# Antibody mutations against a putative phage-related protein from Erwinia billingiae

Target sequence: MVFNDLERYRTKKIVEQFVELHRPPVSIRSLVDITYAIAGQTVELIEIRPSLGNKYSFAKIVYVRTKDVWMVYRTDSRANWRPYDVARTLEAALRMIGTDARECFFG

Starting Fv, with heavy (HC) and light (LC) chains each numbered sequentially: VH: EVQLVESGGGVVQPGGSLRLSCVASGFTVSEYAMNWVRQAPGKGLEWVAFVLSDESEKYYAESVRGRFTISRDDSKNTVFLQMDSLRPEDTAIYYCAKNGGKRLIGPRFLALAHWGQGTLVTVSS VL: QSALTQPASVSGSPGQSITISCTGTTSDLGDDDPVSWYQQHPGKAPKAIIFDVSKRPSGISNRFSGSKFGNTASLTISGLQAEDEADYYCAALDSKHRVLFGGGTKVTVL

The predicted pose of the binder on its target:
Amino acid sequence: MVFNDLERYRTKKIVEQFVELHRPPVSIRSLVDITYAIAGQTVELIEIRPSLGNKYSFAKIVYVRTKDVWMVYRTDSRANWRPYDVARTLEAALRMIGTDARECFFG
Amino acid sequence: EVQLVESGGGVVQPGGSLRLSCVASGFTVSEYAMNWVRQAPGKGLEWVAFVLSDESEKYYAESVRGRFTISRDDSKNTVFLQMDSLRPEDTAIYYCAKNGGKRLIGPRFLALAHWGQGTLVTVSS
Amino acid sequence: QSALTQPASVSGSPGQSITISCTGTTSDLGDDDPVSWYQQHPGKAPKAIIFDVSKRPSGISNRFSGSKFGNTASLTISGLQAEDEADYYCAALDSKHRVLFGGGTKVTVL
């Protein structure tokens, strides 16, 4: 299952706003930055190391079309995906990641 | 509870070597940035080095670059500072410190949230 | 090496507010750059009291506040108490990913 063109556009717009809000200070962006990827109906939030080229996915949000919900996943200490919570909208999923009440995403 | 215990300090002659250890409990060292910070007697704090969650990502103060090596042993939850070619100006209390957050991109990246009590290194003839 | 300048000492009377400055270059303390502050009592390890310019770790009194304007970060202690007598250090991250500490400020409570 994949997003149609309208869904992809809206998803990209929302995720880009979130990513820009959470970028690290300009002075350290050569060390570390944040980006995203959209594949199918999945959004991944990614910590990158621009100088080294390494990438570390730290949050995953999956749209479940049959339930009309967004499943939120966190990583454990071994980089395996674990269920975190469910949201009714993409904005709500991103808000719970940004709030990080359980210190699972940014720490 | 988070605890950091430094050891390996002592008296050494100029040109000598020491290896400091920092044994951690209450968290996994490989998930955080870990730091060494030193304080010469009667002086201020001077950052020495940190190692990130990817151990290949190591950074050093200019005053120690090429002489000191930070490393860790994940099986022992321990961080090390190998100090070679020691000089009298390296005399200090050496603290191990843990960053507050797991992610470099989080608001706690520059927060040295937990500190050990330090180990004294004296470099004298 | 320290590129962050702090006053050597600041004093105040109980109940007053005092401010400690920390000045650096635009690359180290510019508008978006993070700043942390540490308190150190004699014979003790430092303790984080402010991170990310103005945020307090859990357990730190709201009498401590941080701000930054231009290339100068400030730590303000309101309602000064005897226990606030300590050394205070600012810290920043330079463009080469090294941690910079200020030279430290001794706070004396009169």

All structures and binding changes described here came from computer prediction, with no laboratory measurement.

## Round 1: HC E57R/R103E

HC Glu57 in CDR-H2 formed a salt bridge with target Arg49 and touched Leu52. HC Arg103 in CDR-H3 paired with target Glu47, lay against Phe58, Phe105 and Phe106, and made a backbone hydrogen bond with Phe106.

The double mutant was a poorer predicted binder than the starting design, with no reliable pose. Each swap put like charges together, so repulsion was a plausible cause.

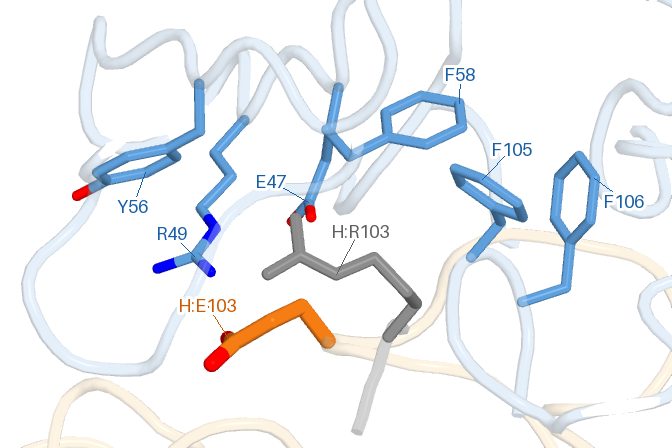
HC R103E is shown near target Glu47, Phe58, Phe105 and Phe106, with the old side chain gray, the new one orange and target residues blue. Throughout, dashed lines are the polar contacts of just the one model drawn; the text goes by what most predictions agree on, which may be fewer bonds.

## Round 2: HC G101E/L104V and LC S95Y

In CDR-H3, HC Gly101 grazed target Phe106 and Gly107, while HC Leu104 rested on target Leu31, Val32 and Arg49 and hydrogen-bonded through its backbone to Glu47. LC Ser95 in CDR-L3 brushed target Ser27.

Predicted affinity was lower, and the placement was uncertain. Valine may have fitted less well than leucine, or the larger residues may have crowded the interface.

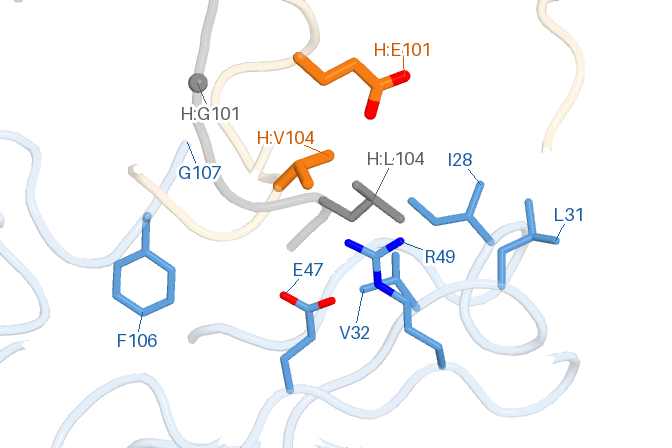
HC L104V and G101E are shown with target Leu31, Val32, Glu47, Arg49, Phe106 and Gly107.

## Round 3: HC D54N/G101A/F109W

HC Asp54 in CDR-H2 hydrogen-bonded to target Tyr56. In CDR-H3, HC Gly101 skimmed the target and HC Phe109 had no persistent contact.

This variant underperformed in silico and gave no trustworthy pose. Neutral asparagine might have accepted the hydrogen bond less well, although altered CDR-H3 shape was equally possible.

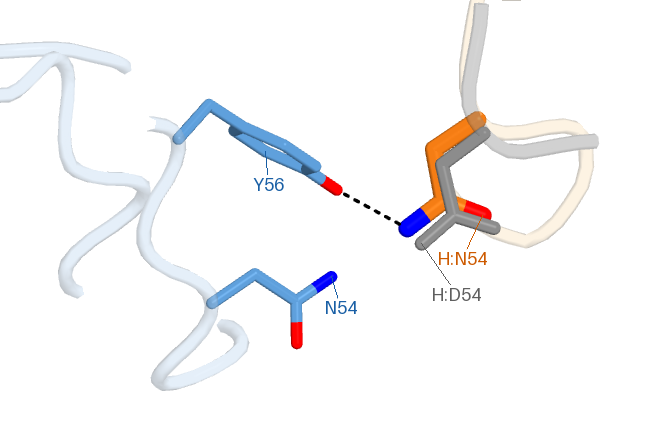
HC D54N is shown beside target Asn54 and Tyr56.

## Round 4: HC R103H

This mutation replaced the arginine that paired with target Glu47 and lay against Phe58, Phe105 and Phe106.

It was predicted to impair binding, and the complex could not be modelled with confidence. Histidine, shorter and mostly uncharged, probably could not maintain the salt bridge.

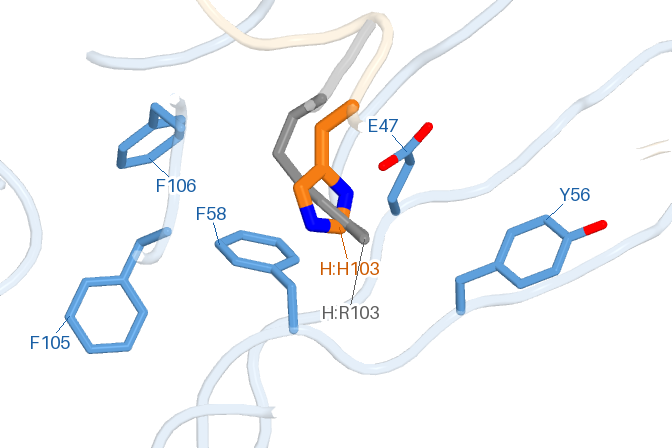
HC R103H is shown among target Glu47, Phe58, Phe105 and Phe106.

## Round 5: HC K102R/R103G and LC S95N

HC Lys102 in CDR-H3 lightly touched target Phe106 and Gly107, HC Arg103 held target Glu47, and LC Ser95 grazed target Ser27.

The result was a poorer predicted binder with no dependable pose. Losing the entire arginine side chain was the likeliest cause, and an arginine one position earlier apparently did not compensate.

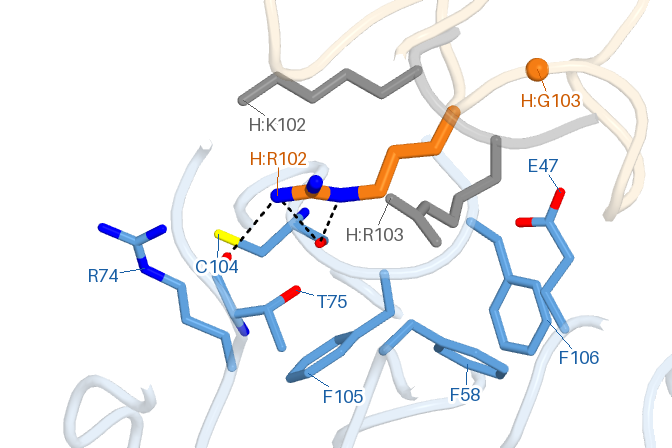
HC R103G and K102R are shown near target Glu47, Phe58, Phe105 and Phe106.

## Round 6: HC R103Y

Tyrosine replaced the arginine lying between target Glu47 and the phenylalanine cluster.

Predicted affinity was lower, again without a clear pose. An aromatic ring seemed insufficient here: every replacement at this position had sacrificed arginine's combination of reach and positive charge. The starting sequence remained the best design so far.

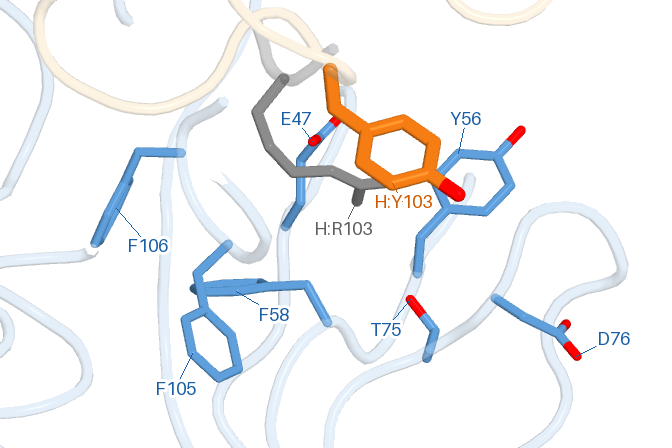
HC R103Y is shown with target Glu47, Tyr56, Phe58, Phe105 and Phe106.

## Round 7: HC R108Y/A113D and LC H97L

In CDR-H3, HC Arg108 formed a salt bridge with target Glu103, and HC Ala113 had no lasting contact. LC His97 in CDR-L3 leaned on target Leu31.

This design was a far better predicted binder, and all three mutations were carried forward. HC Tyr108 settled against target Phe106 and Gly107, LC Leu97 touched target Ile28 as well as Leu31, and HC Asp113 stayed off the target. HC Lys102 gained a hydrogen bond to the backbone of target Glu103.

Besides the salt bridge, contacts were lost from HC Leu104 to target Leu31, HC Ile105 to target Val32, and LC Asp33 to target Ser27. Better coverage of nonpolar surface may have outweighed these losses, but no mutation was tested alone.

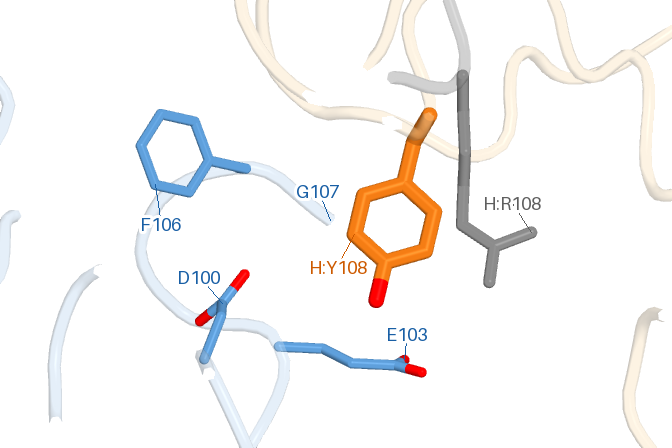
HC R108Y is shown near target Asp100, Glu103, Phe106 and Gly107.

## Round 8: HC L52D/E57L and LC L97I

In CDR-H2, HC Leu52 grazed target Arg49, while HC Glu57 formed a salt bridge with it and hydrogen-bonded to target Tyr56. LC Leu97 covered target Ile28 and Leu31.

The variant underperformed the best design so far in silico. HC Asp52 took over the salt bridge, HC Leu57 lay against target Arg49 and Leu52, and LC Ile97 kept the same partners. HC Ser56 picked up a hydrogen bond to target Tyr56, and HC Lys102 gained contacts with target Gly107, but HC Lys102 and Arg103 lost hydrogen bonds to the backbones of target Glu103 and Phe105, respectively. The relocated charge may have been an imperfect substitute for the glutamate.

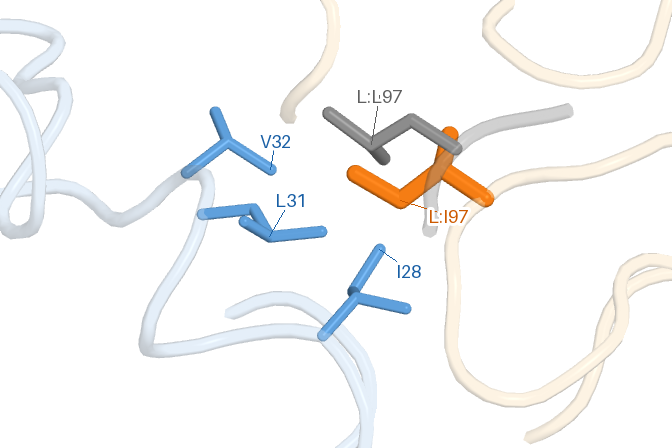
LC L97I is shown beside target Ile28, Leu31 and Val32.

## Round 9: HC K102L/P107A and LC D33E

HC Lys102 hydrogen-bonded to the backbone of target Glu103, Phe106 and Gly107. HC Pro107 in CDR-H3 brushed target Phe106, and LC Asp33 in CDR-L1 rested on target Pro25.

Predicted affinity was much lower, and no reliable pose emerged. Leucine's side chain could not donate hydrogen bonds, and removing proline may also have loosened the loop.

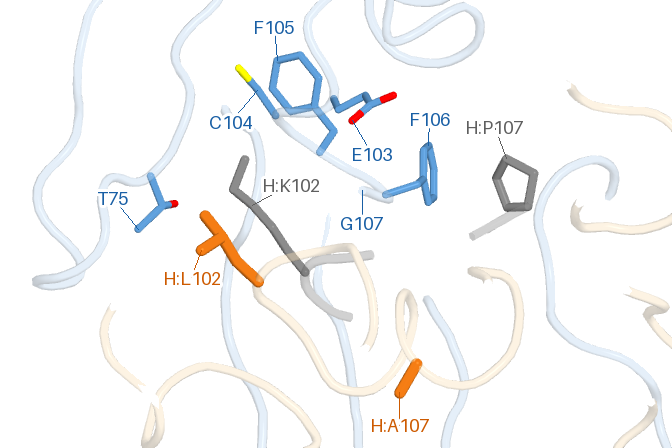
HC K102L and P107A are shown near target Glu103, Phe105, Phe106 and Gly107.

## Round 10: HC N99A and LC L93F

Neither HC Asn99 in CDR-H3 nor LC Leu93 in CDR-L3 consistently touched the target in the best design so far.

The pair was predicted to impair binding and was dropped. Neither new residue reached the target. HC Tyr108 gained contact with target Glu103 and LC Leu97 with target Val32, while HC Lys102 lost its hydrogen bonds to target Glu103 and Phe106. The effect was presumably indirect.

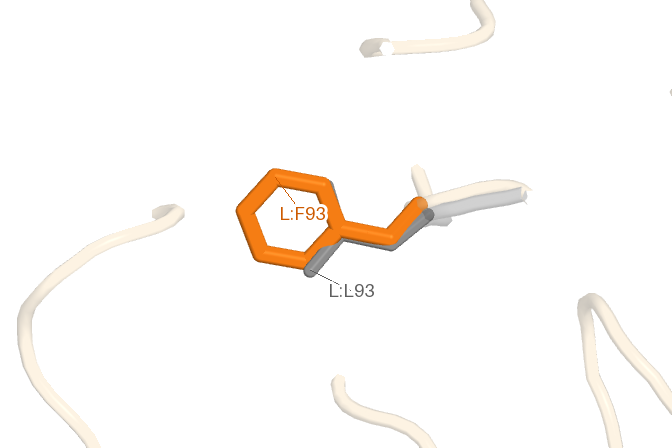
LC L93F is shown with no target residue close enough to draw.

## Round 11: HC G101F

HC Gly101 only skimmed target Phe106 and Gly107.

Phenylalanine made the design a far poorer predicted binder. It and HC Lys102 pressed against target Gly107, but HC Leu104 lost target Arg49, HC Tyr108 lost target Phe106, and the backbone of HC Ile105 no longer bonded to target Glu47. The loop may have needed glycine's small size or backbone freedom, consistent with the earlier glutamate and alanine variants.

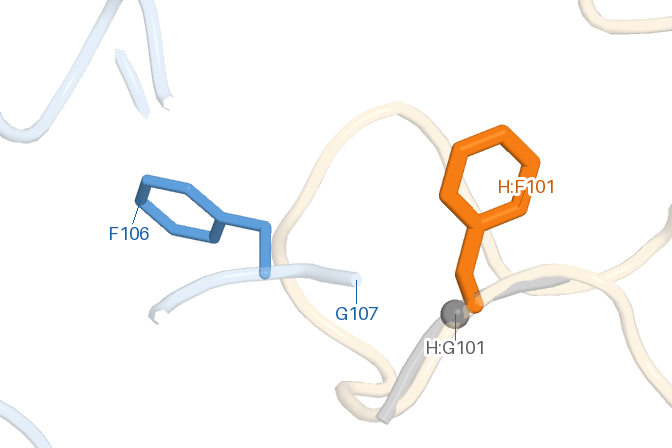
HC G101F is shown beside target Phe106 and Gly107.

## Round 12: HC A33I/N99A

HC Ala33 in CDR-H1, like HC Asn99, made no regular contact with the target.

This pair outperformed the best design so far in silico and was kept. Neither new side chain touched the target, and the contacts gained and lost matched those in round 10, so they did not explain the opposite outcome. Since both rounds included HC N99A, the difference pointed to the accompanying mutation, perhaps through packing within the antibody.

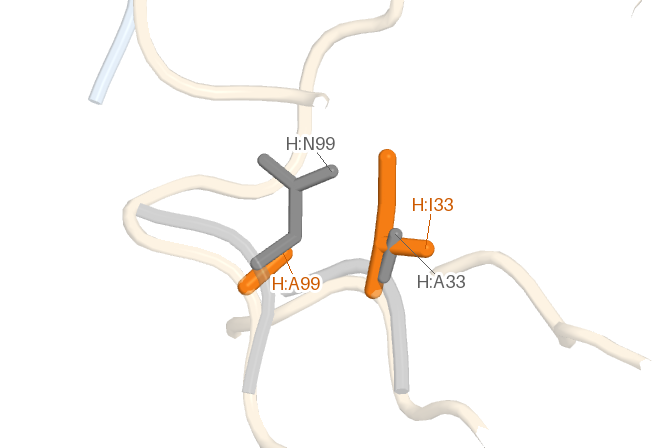
HC A33I and N99A are shown with no target residue within drawing range.

## Round 13: HC A111I

HC Ala111 in CDR-H3 had no sustained target contact.

Isoleucine was predicted to improve binding and was carried forward. It also stayed off the target, but HC Lys102 recovered its hydrogen bonds to target Glu103 and Phe106 and nestled against Gly107. The contacts from HC Tyr108 to target Glu103 and LC Leu97 to target Val32 disappeared. The larger side chain may have braced the loop.

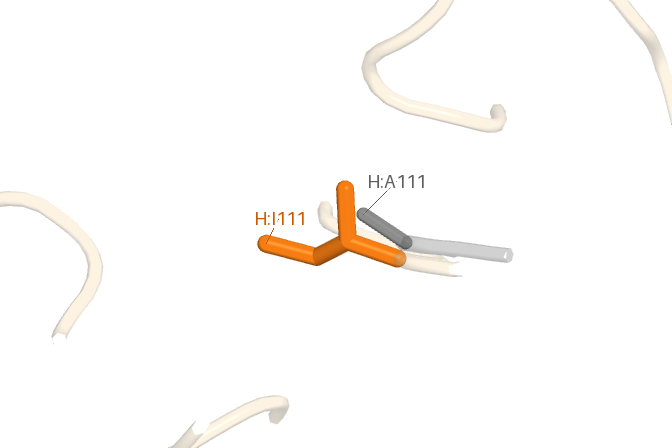
HC A111I is shown with no target residue near enough to include.

## Round 14: HC G100D/L104T and LC D32A

HC Gly100 in CDR-H3 grazed target Phe106 and Gly107. HC Leu104 lay on target Val32 and Arg49, its backbone bonded to Glu47. LC Asp32 in CDR-L1 touched target Pro25 and hydrogen-bonded to the backbone of Val26.

The variant underperformed by a wide margin in silico and lacked a credible pose. Lost leucine packing, the missing aspartate or a distorted loop could each have contributed.

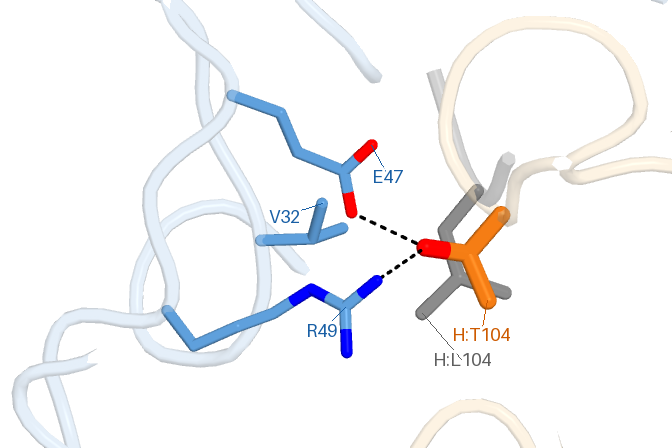
HC L104T is shown near target Val32, Glu47 and Arg49.

## Round 15: HC E57M/L104Y/I105F

HC Glu57 engaged target Arg49 and Tyr56, and HC Leu104 covered target Val32 and Arg49. HC Ile105 in CDR-H3 sat among target Ile34, Glu47, Phe58 and Phe106. The backbones of both CDR-H3 residues hydrogen-bonded to target Glu47.

Predicted affinity was far lower, with the pose unresolved. Methionine could not form the salt bridge, and the aromatic rings may have fitted poorly where aliphatic side chains had sat.

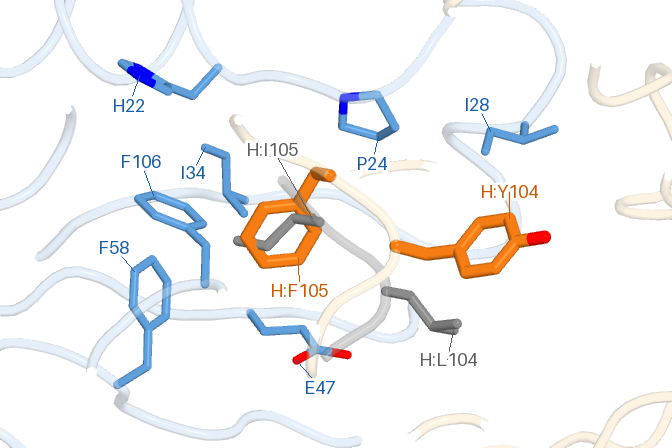
HC I105F and L104Y are shown near target Ile28, Ile34, Glu47, Phe58 and Phe106.

## The final design

The best design overall came from round 13 and carried HC A33I/N99A/R108Y/A111I/A113D and LC H97L. It was a far better predicted binder than the starting design, with a confidently modelled interface.

Final sequence: VH: EVQLVESGGGVVQPGGSLRLSCVASGFTVSEYIMNWVRQAPGKGLEWVAFVLSDESEKYYAESVRGRFTISRDDSKNTVFLQMDSLRPEDTAIYYCAKAGGKRLIGPYFLILDHWGQGTLVTVSS VL: QSALTQPASVSGSPGQSITISCTGTTSDLGDDDPVSWYQQHPGKAPKAIIFDVSKRPSGISNRFSGSKFGNTASLTISGLQAEDEADYYCAALDSKLRVLFGGGTKVTVL

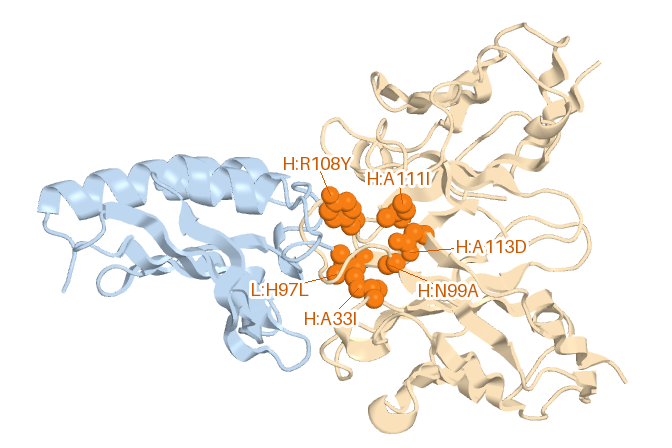
The final complex is shown with the target pale blue, the binder pale orange and side chains that differ from the start as orange spheres.

## What this target wanted from a binder

The predictions favored an interface centered on CDR-H3. HC Arg103 supplied a long, positive side chain for target Glu47 and the neighboring phenylalanines. Aliphatic HC Leu104 and Ile105 covered target Val32, Ile34, Phe58 and Phe106 while their backbones bonded to Glu47, and HC Lys102 offered hydrogen bonds to the backbone at the target's C-terminal end.

Around this core, the favored designs kept acidic HC Asp54 and Glu57 facing target Tyr56 and Arg49, and LC Asp32 beside target Pro25 and Val26. They placed aromatic HC Tyr108 on target Phe106 and nonpolar LC Leu97 on target Ile28 and Leu31, although these two were introduced together. Isoleucine at HC 111 appeared to help without touching the target.

The clearest changes to avoid, in the predictions, were replacing HC Arg103 and adding bulk at HC Gly101. Variants that removed HC Glu57 or Lys102, or reshaped HC Leu104 or Ile105, were also disfavored, though always in combination with other mutations.